# Designing a nanobody against an AMP-binding enzyme domain

The target is an AMP-binding enzyme C-terminal domain-containing protein from Actinomycetota.

Target sequence: MYIRGGYNVYPIEVENHLGQHELVDRVAVTGSAAPVLGEIGVAFVVPADAANPPTLEQLRAWCNERLASYKAPDALVLLDELPLTAMSKIDKRALAPAAAEAEKAWER

Starting nanobody: EVQLVESGGGLVQAGGSLGLSCSASGLDFSFYIMGWYRQAPGKQREFVARIFPSGSAVYADTVKGRFTISRDNAKNTVYLQMNSLKPEDTAVYYCSSYLVVPDDYWGQGTLVTVSS

Co-folded model of the target and the binder:
């Protein structure tokens, strides 16, 4: 869970919806500290076709069809694979440096 | 400010080879996907190649086996080695960087002309 502009956002709800998009193979969502909002949502996506990845605009529109608007990710980071723990679970802590860089890019 | 500067374009005969490079500044290069696109006169800009921070590369079908993208993170530089060039490869080639939309960055382009 992260807090965006006073709203609770649950990454699993956003991940489950984004994972249904035809252009998305795998996805992880995390909060990143940001001015004003407190946190923003960063979506880490492995595209279904690396030659034809989704855009942030496509994924935000997809979220807006079924989720409240504040739940849509603010930034999109494309990856060729998601980092895994020794237990083969998504390692969201390994994503933190890229989430921080994405927040800096989002502020610009 | 972010700047991408392409170099290496020029005139080459069909069947020949040419290497392009793109120097990046103003960003933490190691996080960015780097890419090459091209635009021939009267046509839309098209994807050529993309390289992830990991070094994994993706190519358009029209260039597979002929072009190689690579990166040197220590030099903040991405390269495009173009072999077996055809007249259809004539275009302005653009370097791109991508981490987060809408913050796509583009260079000014370098012209490649392939004569028959």
């Amino acid at each position: 869970m992260y807090i965006r502009g006073g709203y609770n956002v649950y990454p699993i709800e956003v991940e489950n919806h984004l994972g249904q998009h035809e252009l998305v193979d795998r996805v992880a969502v995390t909060g990143s500290a940001a001015p004003v909002l407190g946190e923003i949502g960063v979506a880490f996506v492995v595209p279904a076709d690396a030659a034809n990845p989704p855009t942030l605009e496509q994924l935000r529109a997809w979220c807006n069809e079924r989720l409240a608007s504040y739940k849509a990710p603010d930034a999109l980071v494309l990856l060729d694979e998601l980092p895994l723990t020794a237990m083969s679970k998504i390692d969201k802590r390994a994503l933190a440096p890229a989430a921080a860089e994405a927040e800096k890019a989002w502020e610009r | 400010e972010v700047q991408l500067v392409e170099s290496g374009g020029g005139l080459v005969q069909a069947g020949g080879s040419l290497g392009l490079s793109c120097s990046a500044s103003g960003l933490d290069f190691s996080f960015y996907i780097m890419g090459w696109y091209r635009q021939a006169p009267g046509k839309q800009r098209e994807f050529v190649a993309r390289i992830f921070p990991s070094g994994s590369a993706v190519y358009a079908d029209t260039v597979k086996g002929r072009f190689t993208i690579s990166r040197d993170n220590a030099k903040n530089t991405v390269y495009l080695q173009m072999n077996s060039l055809k007249p259809e490869d004539t275009a302005v080639y653009y370097c791109s960087s991508y981490l987060v939309v809408p913050d796509d960055y583009w260079g000014q382009g370098t012209l490649v002309t392939v004569s028959s």

The target site includes a strand from Ala75 to Leu79, loop residues Ala50, Ala51 and Asp80, and a helix from Pro97 to Trp106, followed by Arg108. Numbering is sequential along each chain, not antibody-specific.

Nothing here is measured in a lab: every structure and outcome is a computed prediction. Each trial modifies the current lead, initially the starting nanobody, which has no reliably modelled position on the target.

## Trial 1

What does Y32F+R50G+F52I+Y105N do across the three binding loops, or CDRs? It comes out behind in the prediction. Neither version docks convincingly, so contacts cannot explain why.

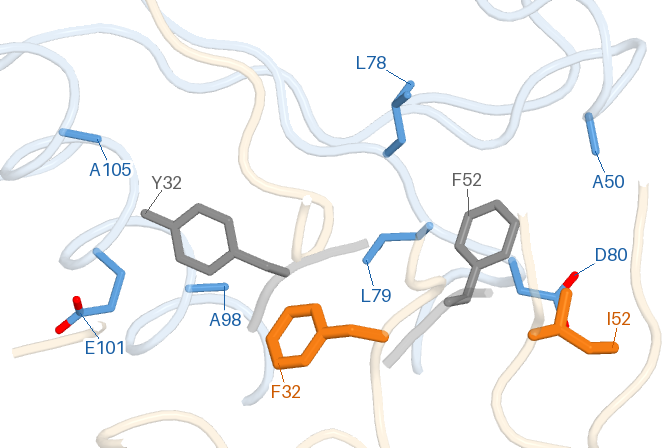
F52I and Y32F near target Leu78, Asp80 and Glu101, with old side chains gray, new ones orange and target residues blue. Each close-up shows one of several predicted models, with close polar atoms joined by dashes; a bond that most other predictions lack is treated as absent in the text.

## Trial 2

How does F31L+L99F+D103S+Y105Q fare in CDR1 and CDR3? It is predicted to destabilize the complex. An acid is removed and aromatic rings are redistributed, but the placement stays uncertain.

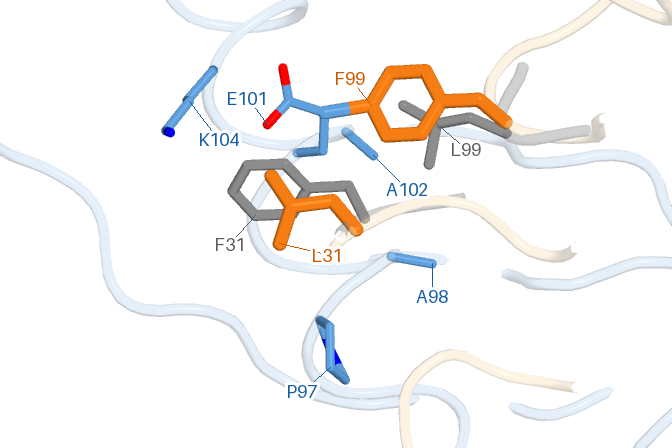
L99F and F31L near target Ala98 and Glu101, with the old binder laid onto the new pose.

## Trial 3

What about F31L alone? The prediction puts it behind. Trading this CDR1 ring for a smaller branched chain yields no dependable interface to interpret.

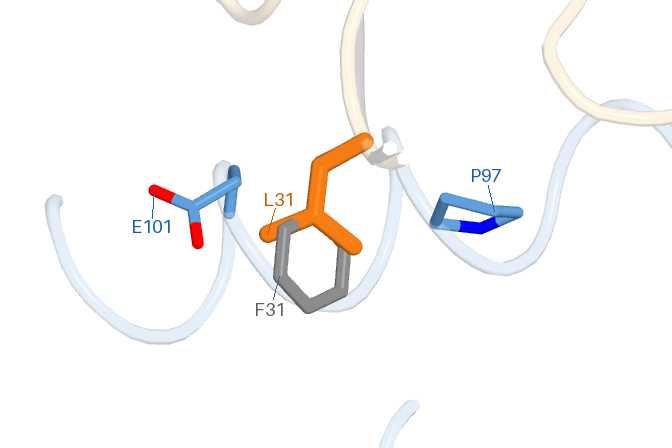
F31L near target Pro97 and Glu101, with the old binder laid onto the new pose.

## Trial 4

Where does F31M+I33P+F52L+L99Q take us? It comes out behind in the prediction. Proline restricts the backbone and glutamine adds polarity, but without a settled pose the cause is unclear.

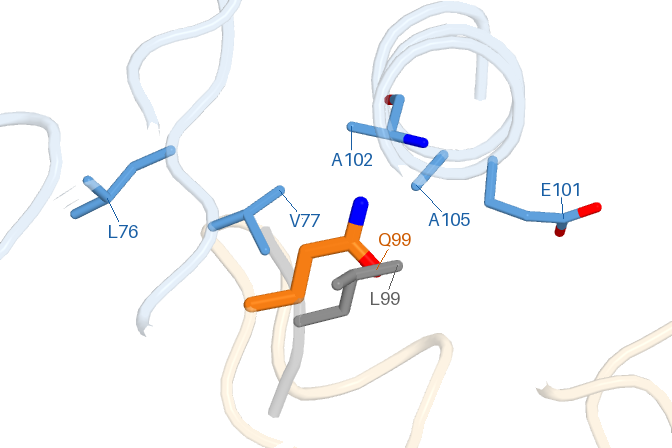
L99Q near target Val77, Glu101 and Ala102.

## Trial 5

What follows from D28G+F52L+S56Y+D103E? Destabilization is predicted. The CDR2 loop loses one ring and gains another, while the nanobody's position remains unresolved.

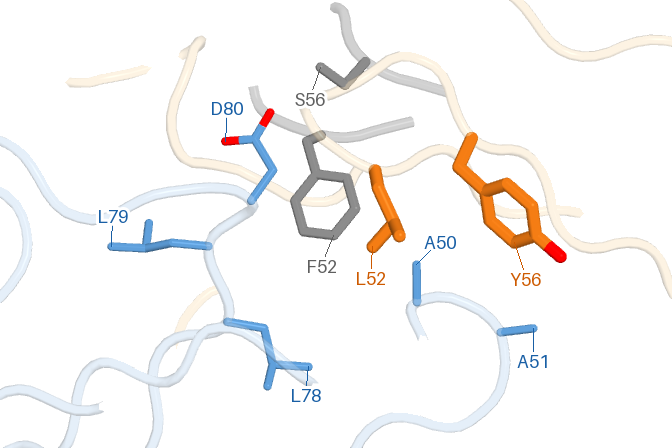
F52L and S56Y near target Ala50, Leu79 and Asp80.

## Trial 6

And D28I+F31L+S56T+D103N? This set is predicted to stabilize the complex and becomes the current lead.

A credible pose appears. The binder's Ile28 and Leu31 rest against target Glu101, its Thr56 hydrogen-bonds to and packs against target Asp80, and its Asn103 hydrogen-bonds to the target's Ala105 backbone. Removing two aspartates may ease the approach to an acidic surface. No single mutation earns the credit, and F31L was insufficient alone.

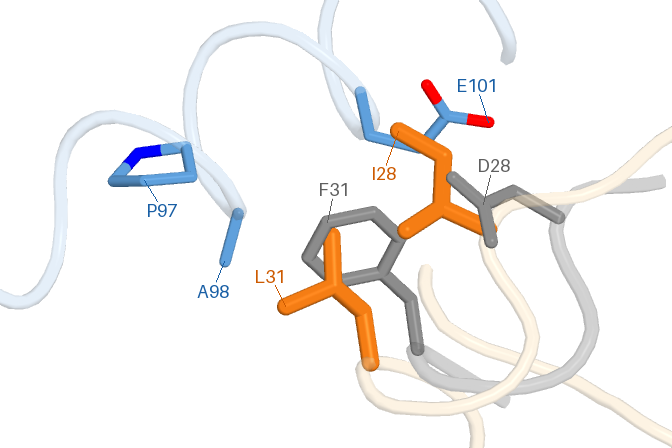
F31L and D28I beside target Pro97, Ala98 and Glu101.

## Trial 7

What happens with F52S in CDR2? It falls far behind in the prediction. The binder's Phe52 lies against target Ala50, Leu79 and Asp80; with serine, the pose becomes unreliable. The ring probably supplies an anchoring surface that a small polar group cannot.

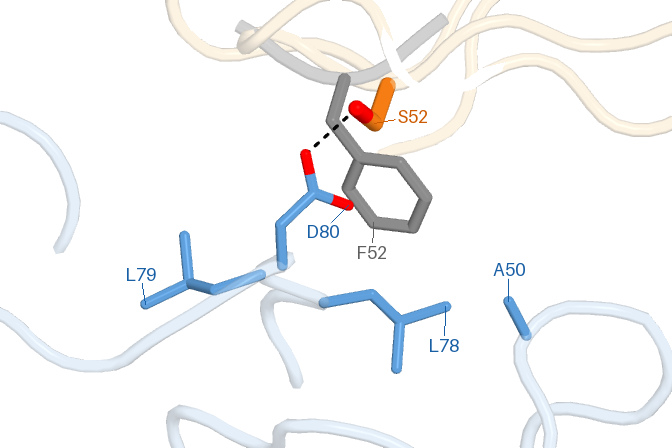
F52S near target Ala50, Leu79 and Asp80.

## Trial 8

How does CDR3 respond to L99M+V101I+P102E+Y105G? The complex is predicted to be strongly destabilized, and no clear pose survives.

In the current lead, binder Leu99 touches target Val77 and Glu101. Binder Val101 pairs backbones with target Leu76 and packs against Leu76 and Leu78. Binder Pro102 grazes target Leu56, and binder Tyr105 hydrogen-bonds to target Arg108. Any of the four mutations could contribute.

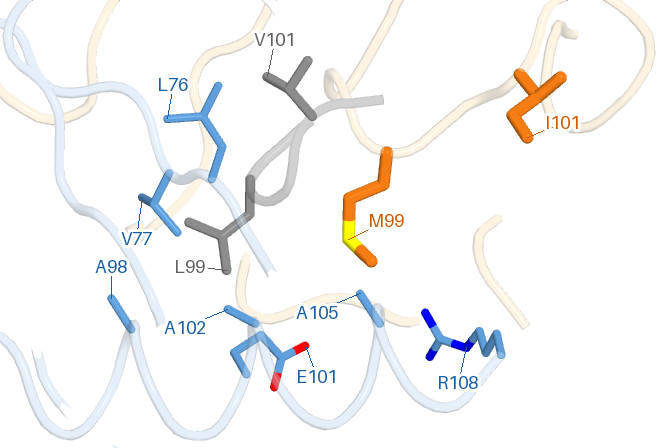
L99M and V101I near target Leu76, Val77 and Glu101, with the variant laid onto the earlier pose.

## Trial 9

What does V58M do in CDR2? The prediction places it far behind. The binder's Val58 sits against target Ala50 and Ala51, whereas the methionine variant has no trustworthy pose. A long, flexible chain may fit these small residues poorly.

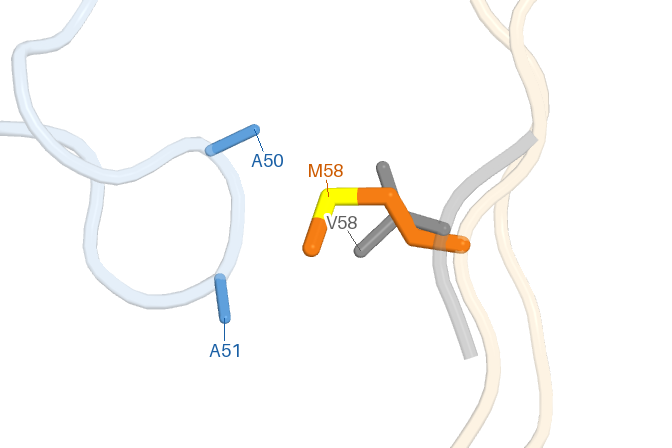
V58M beside target Ala50 and Ala51.

## Trial 10

What if the mutation is V58F? It comes out behind in the prediction, though less severely. Valine's contact with the target alanines again gives way to uncertain docking. Both replacements are larger, suggesting limited room, although size cannot explain why methionine fares worse.

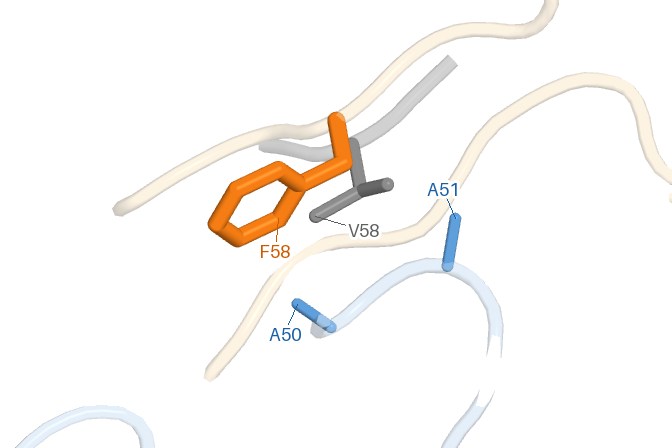
V58F beside target Ala50 and Ala51.

## Trial 11

What comes of I33Q+F52Y+S54G+L99I? It is predicted to stabilize the complex greatly and becomes the current lead.

The binder's Tyr52 keeps phenylalanine's contacts, reaches target Pro47 and Leu78, and hydrogen-bonds to the target's Ala50 backbone. Gly54 replaces serine's hydrogen bond to target Asp80 with a backbone one, joined by the backbones of binder Gly55 and Thr56. Glycine may help this turn cradle the carboxylate. Binder Pro53 now meets target Leu79, and binder Ile99 adds target Ala102.

Meanwhile, binder Gln33 only brushes target Leu78, where isoleucine packed, and binder Val101 stops packing on target Leu76. The gain belongs to the whole set.

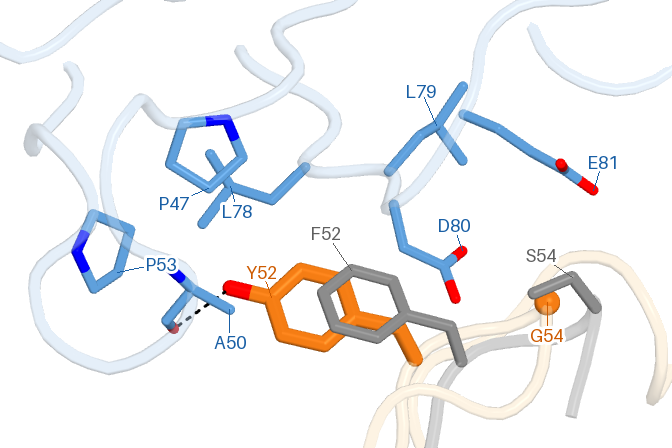
F52Y and S54G among target Pro47, Ala50, Leu79 and Asp80.

## Trial 12

What is the effect of P102D in CDR3? It comes out ahead in the prediction and is carried forward.

Neither proline nor aspartate touches the target consistently, but other contacts shift. Binder Gln33 hydrogen-bonds to the target's Leu78 backbone, binder Val101 packs on target Leu76 again, and the binder's Asn103 backbone hydrogen-bonds to target Arg108. Releasing proline's constraint may let the loop settle.

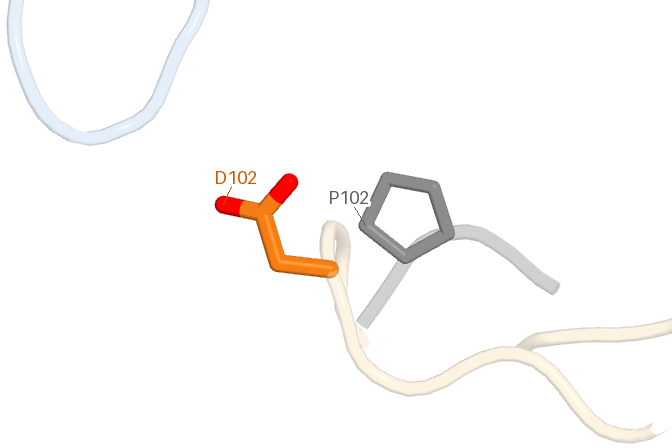
P102D, with no target residue close enough to draw.

## Trial 13

How about V101F next door? It is predicted to destabilize the complex. The ring keeps valine's backbone pairing and packing with target Leu76, but trades target Leu78 for target Thr55 and Leu56. The backbones of binder Asn103 and Asp104 lose their hydrogen bonds to target Arg108, suggesting that the bulk displaces CDR3.

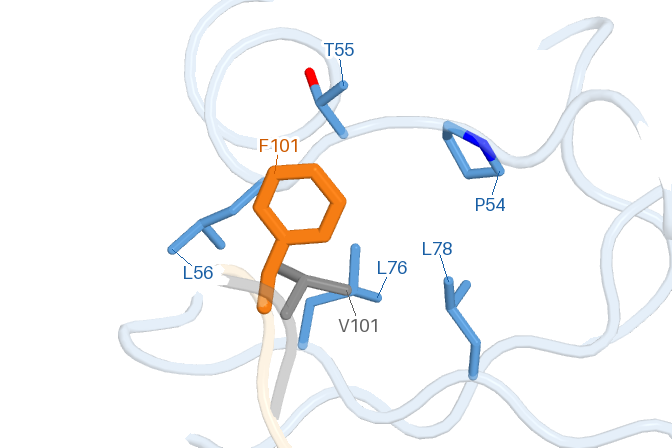
V101F among target Thr55, Leu56, Leu76 and Leu78.

## Trial 14

What does Y52L+I99M+V101S+Y105F bring? A large destabilization is predicted.

Of tyrosine's partners, binder Leu52 retains only target Asp80. Binder Ser101 loses steady contact with the target strand, and binder Phe105 still touches target Arg108 but lacks the hydroxyl to hydrogen-bond. Binder Met99 adds target Ala98, yet hydrogen bonds from binder Ile28, Gln33 and Asn103 vanish. Several supports seem to weaken together.

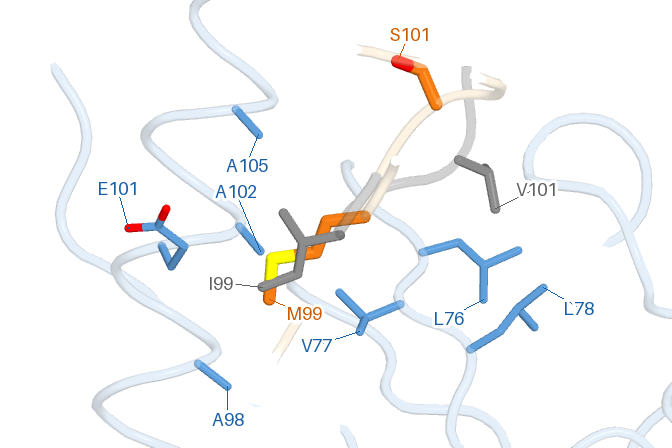
I99M and V101S near target Leu76, Val77 and Glu101.

## Trial 15

Where does L31I+Y52G+P53T+I99A land? Far behind in the prediction, with no convincing pose. Binder Leu31 and Ile99 had packed against the target helix, and binder Tyr52 and Pro53 against target Leu79. Losing the ring echoes F52S, though the other mutations may also contribute.

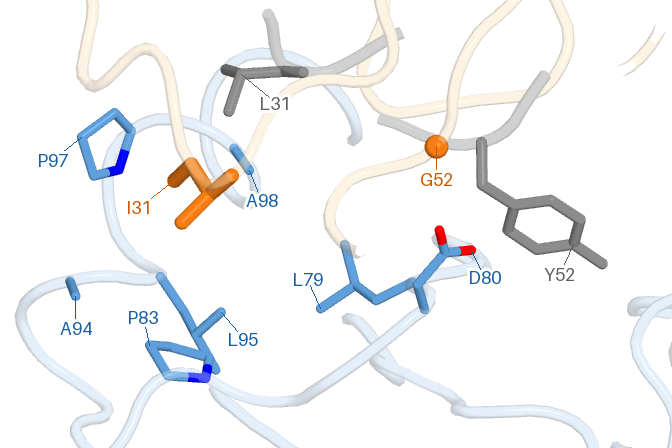
Y52G and L31I near target Leu79, Asp80 and Pro97.

## Trial 16

What happens under Q33I+I99L+N103I+D104P? The prediction puts it behind.

Binder Leu99 keeps isoleucine's partners, but binder Ile33 swaps a hydrogen bond to target Leu78 for packing. Binder Ile103 touches target Ala105, Pro104 only skims target Arg108, and both positions lose their backbone bonds to that arginine. Binder Pro53 also leaves target Leu79. The new nonpolar contacts apparently do not repay these losses.

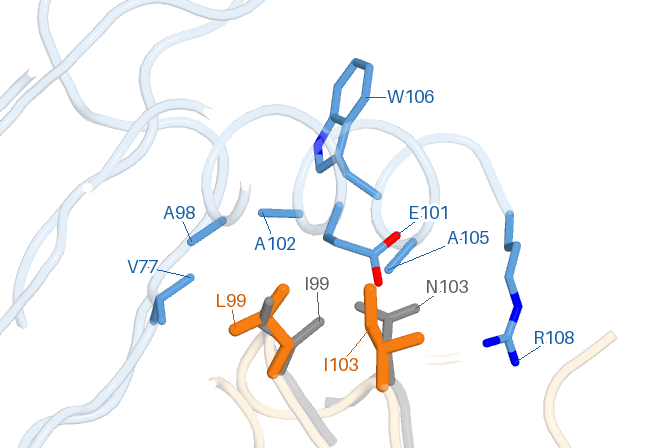
I99L and N103I near target Val77, Ala105 and Arg108.

## Trial 17

What does G55Y do in the CDR2 turn? The prediction is essentially unchanged, and glycine stays. Either residue hydrogen-bonds to target Asp80 through its backbone, which probably explains why the side chain matters little.

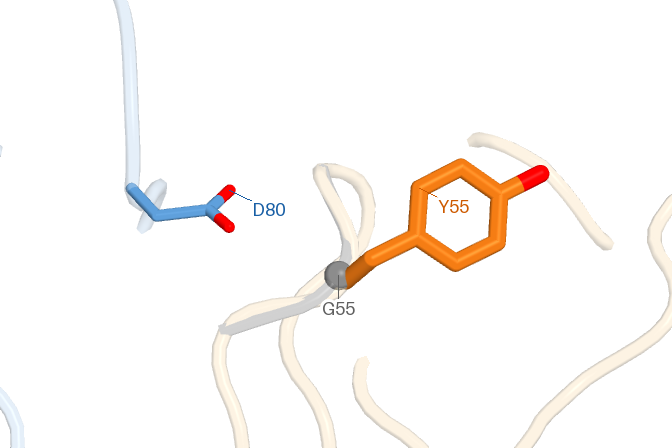
G55Y beside target Asp80.

## Trial 18

How does Q33I+Y52W+Y98F+N103I fare? It is predicted to destabilize the complex sharply.

Binder Trp52 preserves tyrosine's packing but loses the hydrogen bond to target Ala50. Binder Ile33 packs on target Leu78 instead of bonding, Ile103 loses steady contact, and Phe98, like tyrosine, only grazes that leucine. The binder's Ile28 backbone bond and its Leu31 and Tyr32 packing with target Glu101 disappear. Binder Leu31 gains target Pro97, and binder Asp104 forms a salt bridge with target Arg108, apparently without compensating.

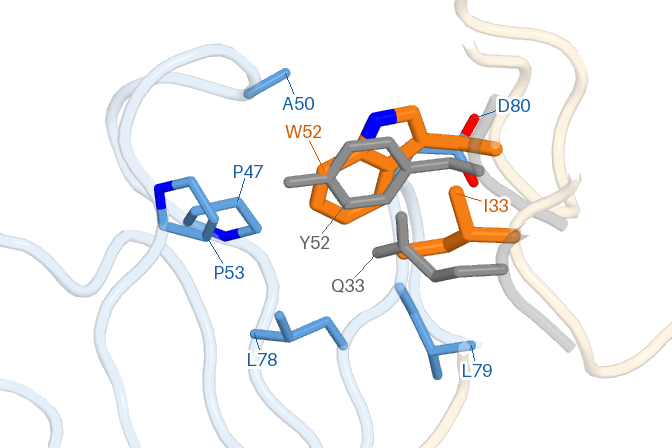
Y52W and Q33I near target Pro47, Ala50 and Leu78.

## What the target wants

The best design comes from trial 12 and carries D28I+F31L+I33Q+F52Y+S54G+S56T+L99I+P102D+D103N. It comes out far ahead of the start in the prediction, with a confidently modelled interface.

Final nanobody: EVQLVESGGGLVQAGGSLGLSCSASGLIFSLYQMGWYRQAPGKQREFVARIYPGGTAVYADTVKGRFTISRDNAKNTVYLQMNSLKPEDTAVYYCSSYIVVDNDYWGQGTLVTVSS

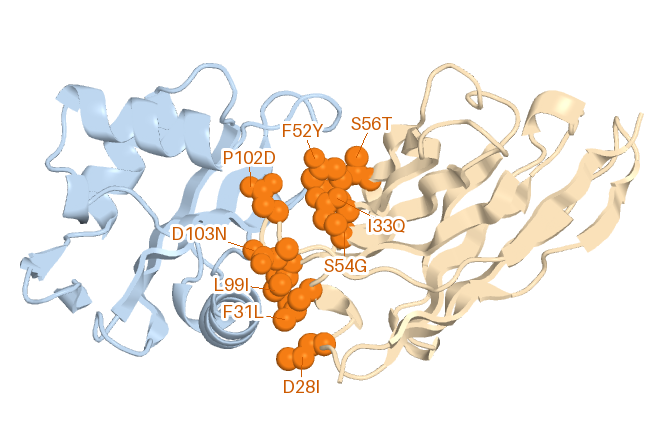
The final complex, with the target pale blue, the binder pale orange and side chains that differ from the start as orange spheres.

In CDR2, the predictions favor an aromatic anchor at 52, with tyrosine both packing and hydrogen-bonding to target Ala50. They also favor a turn at 54–56 that offers backbone hydrogen bonds and a threonine hydroxyl to target Asp80, and compact valine at 58. Position 55 tolerates a ring.

Along the target strand and helix, they favor valine at binder 101 against Leu76 and Leu78, and aspartate over proline at binder 102. Other preferences rest on combined mutations: branched nonpolar residues at binder 28, 31 and 99 against target Glu101, glutamine at 33 reaching the target's Leu78 backbone, and binder 103–105 hydrogen-bonding to target Arg108.

The predictions argue against removing the ring at binder 52, enlarging 58, placing a ring at 101, or trading the hydrogen bonds of 33 and 103 for nonpolar bulk.